# Substitutions in a minibinder against a Haloferacales HTH-domain protein

The surface this binder covers is made of helices and neighbouring loops, with hydrophobic side chains lying among arginines and acidic residues. It belongs to a predicted transcriptional regulator from Haloferacales that contains a helix-turn-helix (HTH) domain.

Target sequence: MDIDEFVGLTRRSSVLGALREGPLDRRDLQERVGVSRPTIHRQVRALEADGLVVKRDGEFALTPVGELAAAEFARVFEVMDTVSALSRVVRWLPAAEFDFDFARLRDAEVVLPHHNDPFAPTRRMLRRIHGADRIRMVTYTFLPEGDPATRRCFIEADQYFEGVLDPTLVETLLADPAATAHFEDLLAQGSTIAVAADSVPLVLIIADETVILGAVDESGCPQGLVVSDDEVIRRWAEETVDSYLADARQVSLDDIGTRAVIADGGT

The 84-residue helical minibinder starts as: MTPSEELMALLDEWKDIKRNKDKLSKEEIEEIIESLKEQIEDAEERVEELAEEGDPSNFKALMNLSLIIFWAEQMIEFLEELLN

Structure prediction before any mutation:
Amino acid sequence: MDIDEFVGLTRRSSVLGALREGPLDRRDLQERVGVSRPTIHRQVRALEADGLVVKRDGEFALTPVGELAAAEFARVFEVMDTVSALSRVVRWLPAAEFDFDFARLRDAEVVLPHHNDPFAPTRRMLRRIHGADRIRMVTYTFLPEGDPATRRCFIEADQYFEGVLDPTLVETLLADPAATAHFEDLLAQGSTIAVAADSVPLVLIIADETVILGAVDESGCPQGLVVSDDEVIRRWAEETVDSYLADARQVSLDDIGTRAVIADGGT
Amino acid sequence: MTPSEELMALLDEWKDIKRNKDKLSKEEIEEIIESLKEQIEDAEERVEELAEEGDPSNFKALMNLSLIIFWAEQMIEFLEELLN
Repeated sequence: MDIDEFVGLTRRSSVLGALREGPLDRRDLQERVGVSRPTIHRQVRALEADGLVVKRDGEFALTPVGELAAAEFARVFEVMDTVSALSRVVRWLPAAEFDFDFARLRDAEVVLPHHNDPFAPTRRMLRRIHGADRIRMVTYTFLPEGDPATRRCFIEADQYFEGVLDPTLVETLLADPAATAHFEDLLAQGSTIAVAADSVPLVLIIADETVILGAVDESGCPQGLVVSDDEVIRRWAEETVDSYLADARQVSLDDIGTRAVIADGGT
Repeated sequence: MTPSEELMALLDEWKDIKRNKDKLSKEEIEEIIESLKEQIEDAEERVEELAEEGDPSNFKALMNLSLIIFWAEQMIEFLEELLN
């Protein structure tokens, strides 16, 4: 199939997609596809000539080969939507840290900010975190930057938590009495909070078996969230957390208690 | 009330709801759900207004309003399950 034949079939793929749910007459096809009557007539005739569509009782239906073609185009559009979304956030992803094939992100969920919902990525992240029993993370920020109320939102005390945090982030949190109190509760219940040996170059969260990558710009504003259930990505994520944790210094209740007294700022 | 103070109040209410779930009547649950829906609508309007301004000083308020929406939605889901 040459490029012109492929482009022609691609232009008709909206008709194939519309018919995946069942037969439609010409008027229904026009509404679904959003083209003129002469255009829909030509597209259907071409698909009939290719053996992809048949007409039965005034309605058009996919042939078995047409069903295959429709399914393949639906998959291509779905993947290309993901590719488009990834291209908008890739500059803020830690691609240098990946040891898996980038193509494994083809099935990922990419959550982008919207005009009237600039923190949609943050809310999606929190929904995954609060729905999980076990959280492991390596991060340089809790996005977005917040006051004491925001810091209460991140991890509930009844969840198991293992976090390796950027040294600068830890300094900020321990200067905040509300965040300090929250971390005391987590530690008392057996969770792990650790300070990374060096700067942390990524926002990586593992919520149960789901991997979450934060795409955060230089101002700390969320530009996107990438969510994957891929097993190879999960293995990379688990090994990454283990590696950072092995070099990190664990925070004790003593460390928090002393820091909280010194940092007395009430909020 | 600032968005930060509003968020803290909402989180305290969430704690109270979870603790007292067995004491809430069906009517009380429905009233709380309607109040939360109104709070979500108000927060969504505020987010739209502040986002249009484009002022970087609104970043913290936008974040807290977005979290208010998130937690109010979680509370509604929880309460709706209690009604089934």

All structures and binding outcomes here are computed rather than measured. In the starting model, binder helix 3 lies across target F119, R123, L126 and their neighbours, while helix 1 meets the target around A149, R152 and C153. Each candidate is made from the running best and compared with it.

## L11E+F70M

Binder L11, in helix 1, rests on target R152 and C153. Binder F70, in helix 3, lies against target R123, L126, R127 and H130.

L11E+F70M greatly weakens predicted binding, and the starting design stays. The binder can no longer be placed reliably, so there are no new contacts to read. Packing may suffer on both helices, but the effects of the substitutions cannot be separated.

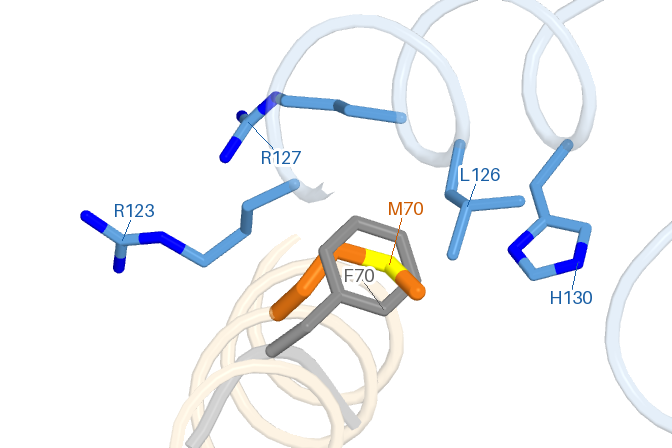
F70M beside target R123, L126, R127 and H130, with the old side chain gray, the new one orange and target residues blue. Each close-up shows one of several predicted models, with close polar atoms joined by dashes; the text goes by what most predictions agree on, which may be fewer bonds.

## L11M

Binder L11 now changes alone, offering target R152 and C153 a more flexible hydrophobic side chain.

L11M is expected to leave binding about as it is, and is not kept. M11 touches C153 but not R152, which also loses its salt bridge to binder D12. Methionine seems an adequate stand-in for leucine here.

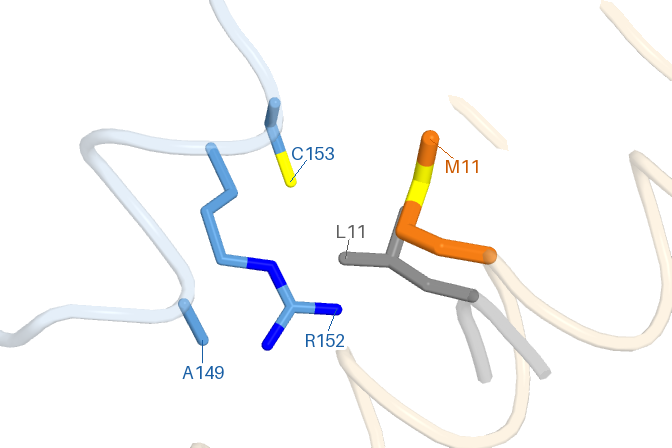
L11M with target A149, R152 and C153.

## E52Q+L67A

Binder E52, in helix 2, has no lasting contact with the target. L67, in helix 3, sits against target L126, T150 and C153.

This variant's predicted affinity decreases sharply, and neither substitution is kept. No dependable bound arrangement emerges. Cutting leucine back to alanine plausibly leaves a gap in the interface, although a contribution from E52Q cannot be excluded.

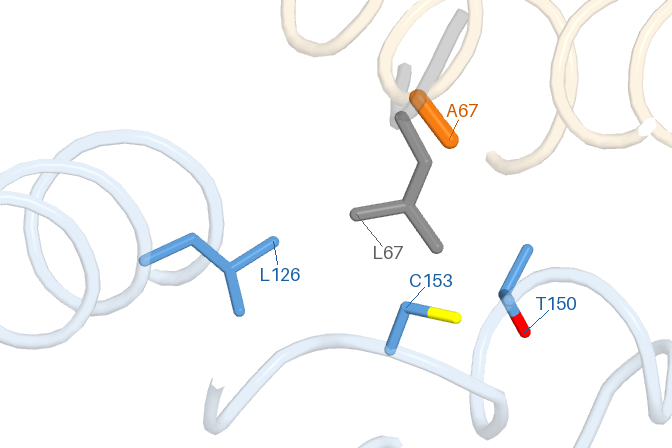
L67A with target L126, T150 and C153.

## F59R

Binder F59, in helix 3, touches the target loop residues F119, P144 and C221.

The F59R variant is predicted to bind more avidly than the running best, and takes its place. R59 keeps the C221 contact, lies along target E145 and forms a salt bridge with it. Arginine probably suits this spot because its long stem can still pack while its charged tip pairs with the acidic loop.

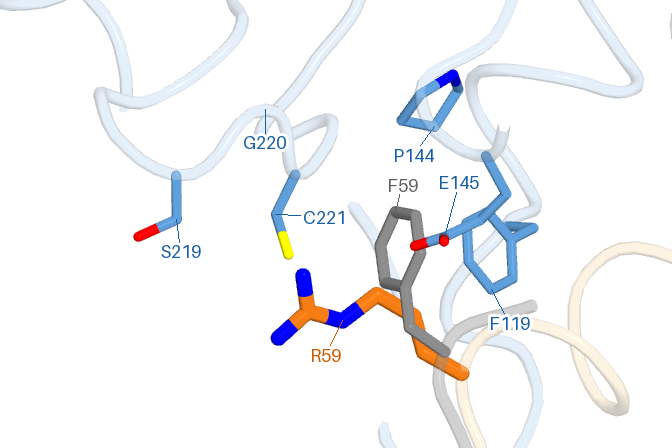
F59R with target F119, P144, E145 and C221.

## F70D

The ring of binder F70 spans target R123, L126, R127 and H130. Aspartate replaces it with a short, negatively charged side chain.

With F70D, modelled binding appears diminished, so F70 stays. D70 forms salt bridges with both arginines but no longer reaches L126 or H130. Elsewhere, binder L62 loses target F119, and binder W71 loses target C153. Complementary charges apparently do not repay the lost packing, perhaps because charged groups must shed water to pair.

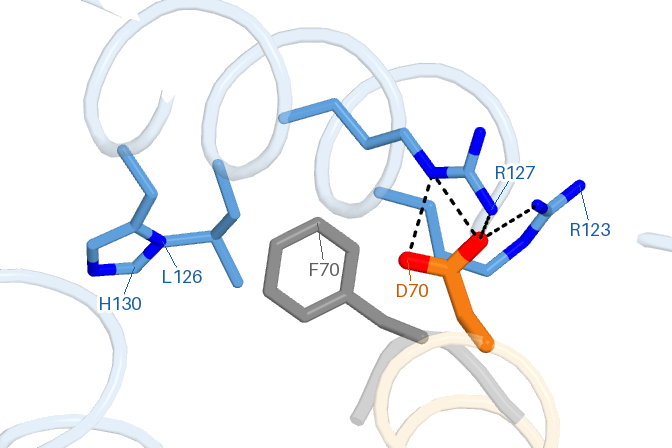
F70D with target R123, L126, R127 and H130.

## K60Y

In the running best, binder K60 in helix 3 leans on target D147.

Where K60Y is made, computed affinity slips, and lysine is retained. Y60 touches target E145 instead, while binder L11 loses target C153 and binder F70 loses target H130. Removing a positive charge beside an acidic loop may be costly, and the distant losses suggest a small shift of the binder.

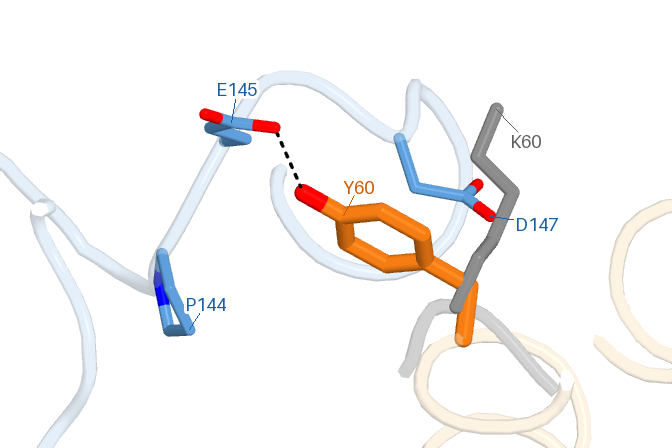
K60Y with target P144, E145 and D147.

## Q74I

Binder Q74, a helical turn beyond F70, only grazes target R127 and H130.

Q74I improves predicted binding and joins F59R in the running best. I74 settles against both residues. Binder L67 trades target T150 for F154, and binder M63 gains target E145. A branched hydrophobic side chain probably fits the arginine stem and histidine ring better than an amide does, extending the patch around F70.

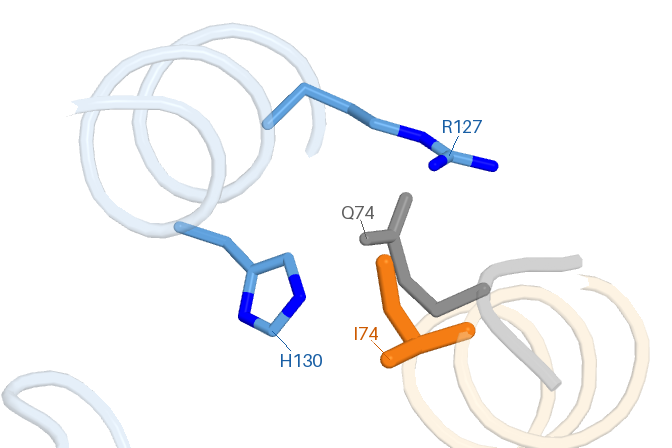
Q74I with target R127 and H130.

## L11D+M63W

Binder L11 now touches target T150 and C153. M63, in helix 3, nestles among target F119, T122, L143, E145 and G146.

L11D+M63W is expected to weaken binding and is dropped. D11 makes a salt bridge with target R152, and W63 exchanges E145 and G146 for target P144 and T150. However, binder R59 loses its salt bridge to E145, and binder N64 loses its hydrogen bond to the backbone of target D147. The bulky tryptophan may disturb these loop contacts, but either substitution could be responsible.

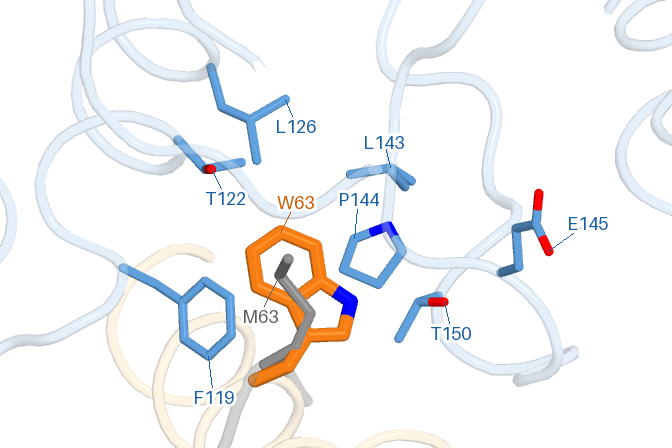
M63W with target F119, T122, L143, P144, E145 and T150.

## L62D

Binder L62, in helix 3, lies against target F119.

The L62D variant's modelled affinity decreases, so leucine remains. D62 still touches F119, but binder M63 loses target L143 and binder N64 loses its bond to the target D147 backbone, despite some gains elsewhere. A carboxylate is probably a poor partner for a nonpolar ring: a contact can survive while its chemistry gets worse.

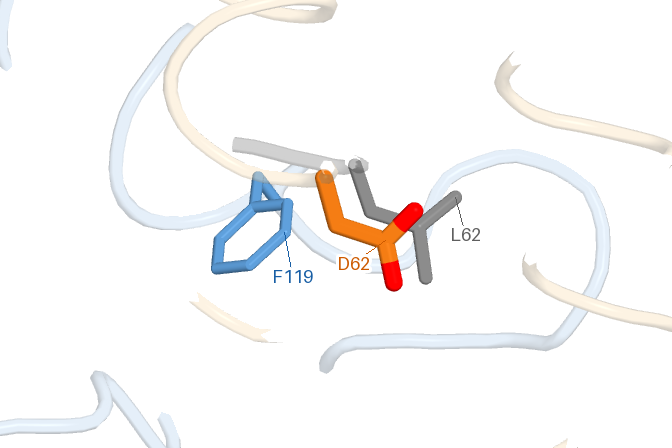
L62D with target F119.

## W71Y

Binder W71, in helix 3, covers target C153 and F154 in the running best.

The W71Y variant is predicted to bind about as well as the running best, and is not carried forward. Y71 only brushes those residues, while binder M8 gains target A149. The full bulk of tryptophan may be dispensable, or the helix 1 contact may compensate.

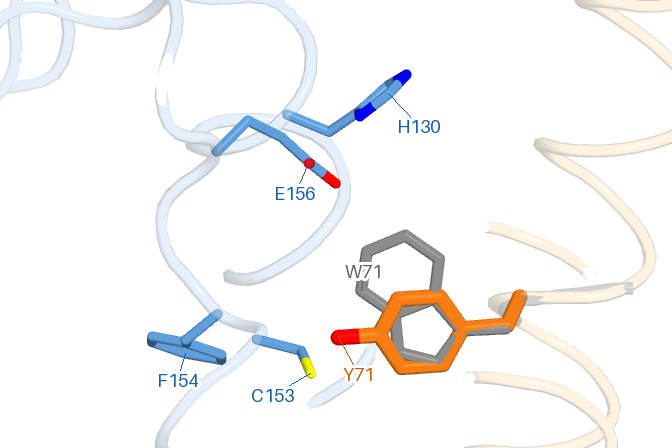
W71Y with target H130, C153, F154 and E156.

## L11F

An aromatic ring replaces binder L11 where it meets target T150 and C153.

In the presence of L11F, predicted binding appears essentially unaffected, and the running best stands. F11 touches only C153. Binder K60 gains target D147, while binder W71 loses target F154. As with methionine, a different hydrophobic shape seems to offer no advantage.

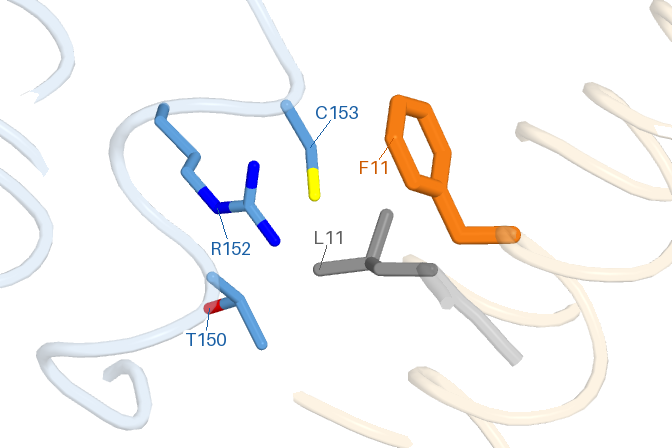
L11F with target T150, R152 and C153.

## L11Q

Binder L11, still against target T150 and C153, becomes glutamine, which is polar but uncharged.

Where L11Q is made, computed affinity climbs, and the substitution is carried forward with F59R and Q74I. Q11 forms a hydrogen bond to the backbone of target A149. Binder W14 gains one to target E156, although binder N64 loses its own to the target D147 backbone. Glutamine's side chain can donate a hydrogen bond, unlike the hydrophobic and acidic ones tried here, which may explain its advantage.

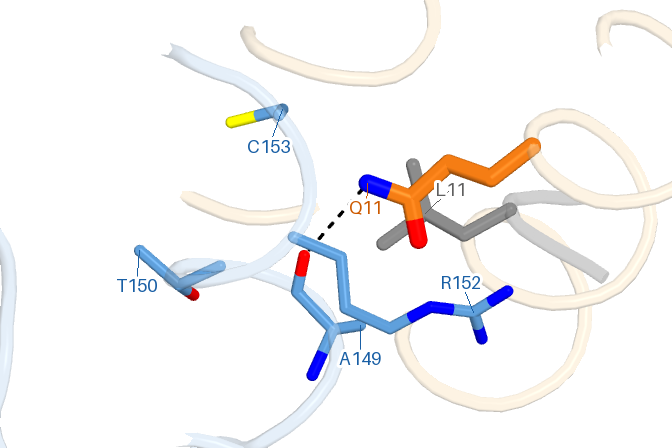
L11Q with target A149, T150, R152 and C153.

## F70W

Binder F70 currently contacts target R123, L126 and R127. Tryptophan keeps the position aromatic and enlarges it.

F70W severely weakens predicted binding and is discarded. W70 retains those partners and adds target H130, while binder I74 loses R127. The larger ring may crowd its neighbour, but the contacts do not explain so large a drop.

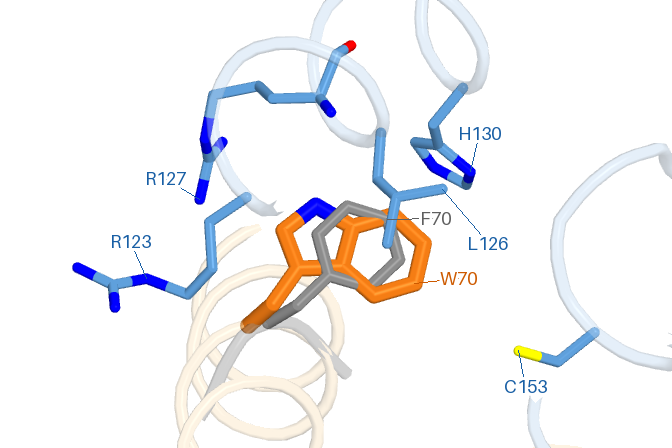
F70W with target R123, L126, R127 and H130.

## L7Q+M63F

Binder L7, in helix 1, touches target A149, and binder M63 now rests on target F119, L143 and P144.

L7Q+M63F is expected to improve binding, and both substitutions enter the running best. Q7 forms a hydrogen bond with target T150, F63 fits against target F119, L143, E145 and G146, and binder K60 gains a salt bridge to target D147. Binder Q11 gives up its bond to A149 and lies against target C153, so that bond seems dispensable in this setting. The gain could come from the new polar contacts, the aromatic packing or both, and neither substitution can be credited alone.

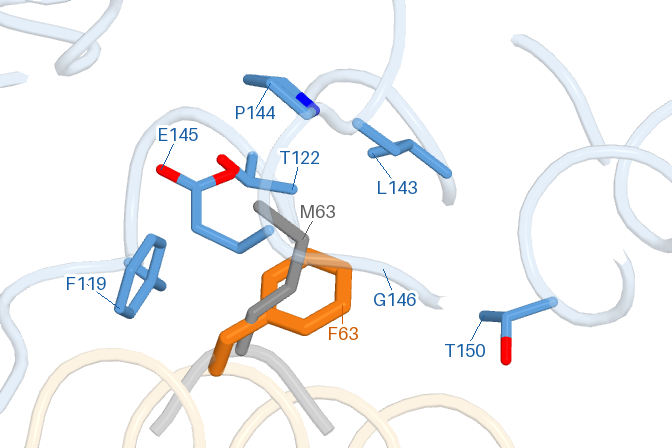
M63F with target F119, L143, P144, E145 and G146.

## F70V

Binder F70 now reaches target R123, L126, R127, H130 and F154. Valine is also hydrophobic, but much smaller.

The F70V variant's predicted affinity decreases, and phenylalanine stays. V70 reaches only the arginines, and binder S66 loses its hydrogen bond to target R123. Together with the aspartate and tryptophan results, this suggests that the site selects for phenylalanine's size and shape.

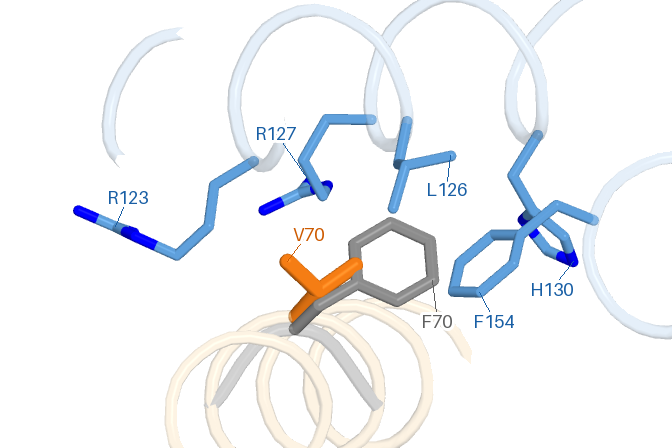
F70V with target R123, L126, R127, H130 and F154.

## The resulting design: L7Q+L11Q+F59R+M63F+Q74I

The best design overall is predicted to bind far better than the starting one, with a confidently modelled interface.

Its sequence is: MTPSEEQMALQDEWKDIKRNKDKLSKEEIEEIIESLKEQIEDAEERVEELAEEGDPSNRKALFNLSLIIFWAEIMIEFLEELLN

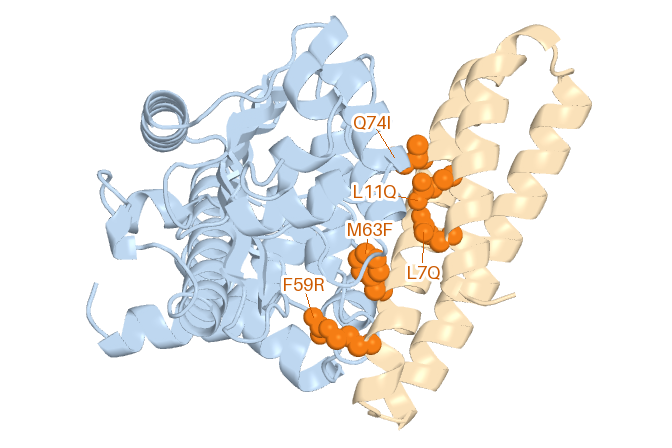
The whole final complex, with the target pale blue, the binder pale orange and the side chains that differ from the start as orange spheres.

## What this target wants from a binder

The predictions favor a hydrophobic face on binder helix 3. L62 and F63 cover target F119, L67 and W71 meet target F154, and F70 and I74 lie along the target helix bearing R127 and H130. Phenylalanine is the best residue tried at position 70, whereas position 71 also accepts tyrosine.

Around that face, they favor well-placed polar side chains. Binder R59 and K60 pair with target E145 and D147, binder E73 and E77 with target R127, and binder K18 with target E156. On helix 1, neutral glutamine is favored at position 11, and at position 7 when accompanied by F63.

The predictions argue against smaller or larger residues at binder position 70, aspartate at 62 and tyrosine at 60. Alanine at 67, tryptophan at 63 and acidic residues at 11 are also suspect, though each is seen only alongside another substitution. A salt bridge is favored where the side chain also keeps packing, as R59 does, but is no replacement for the fit of F70.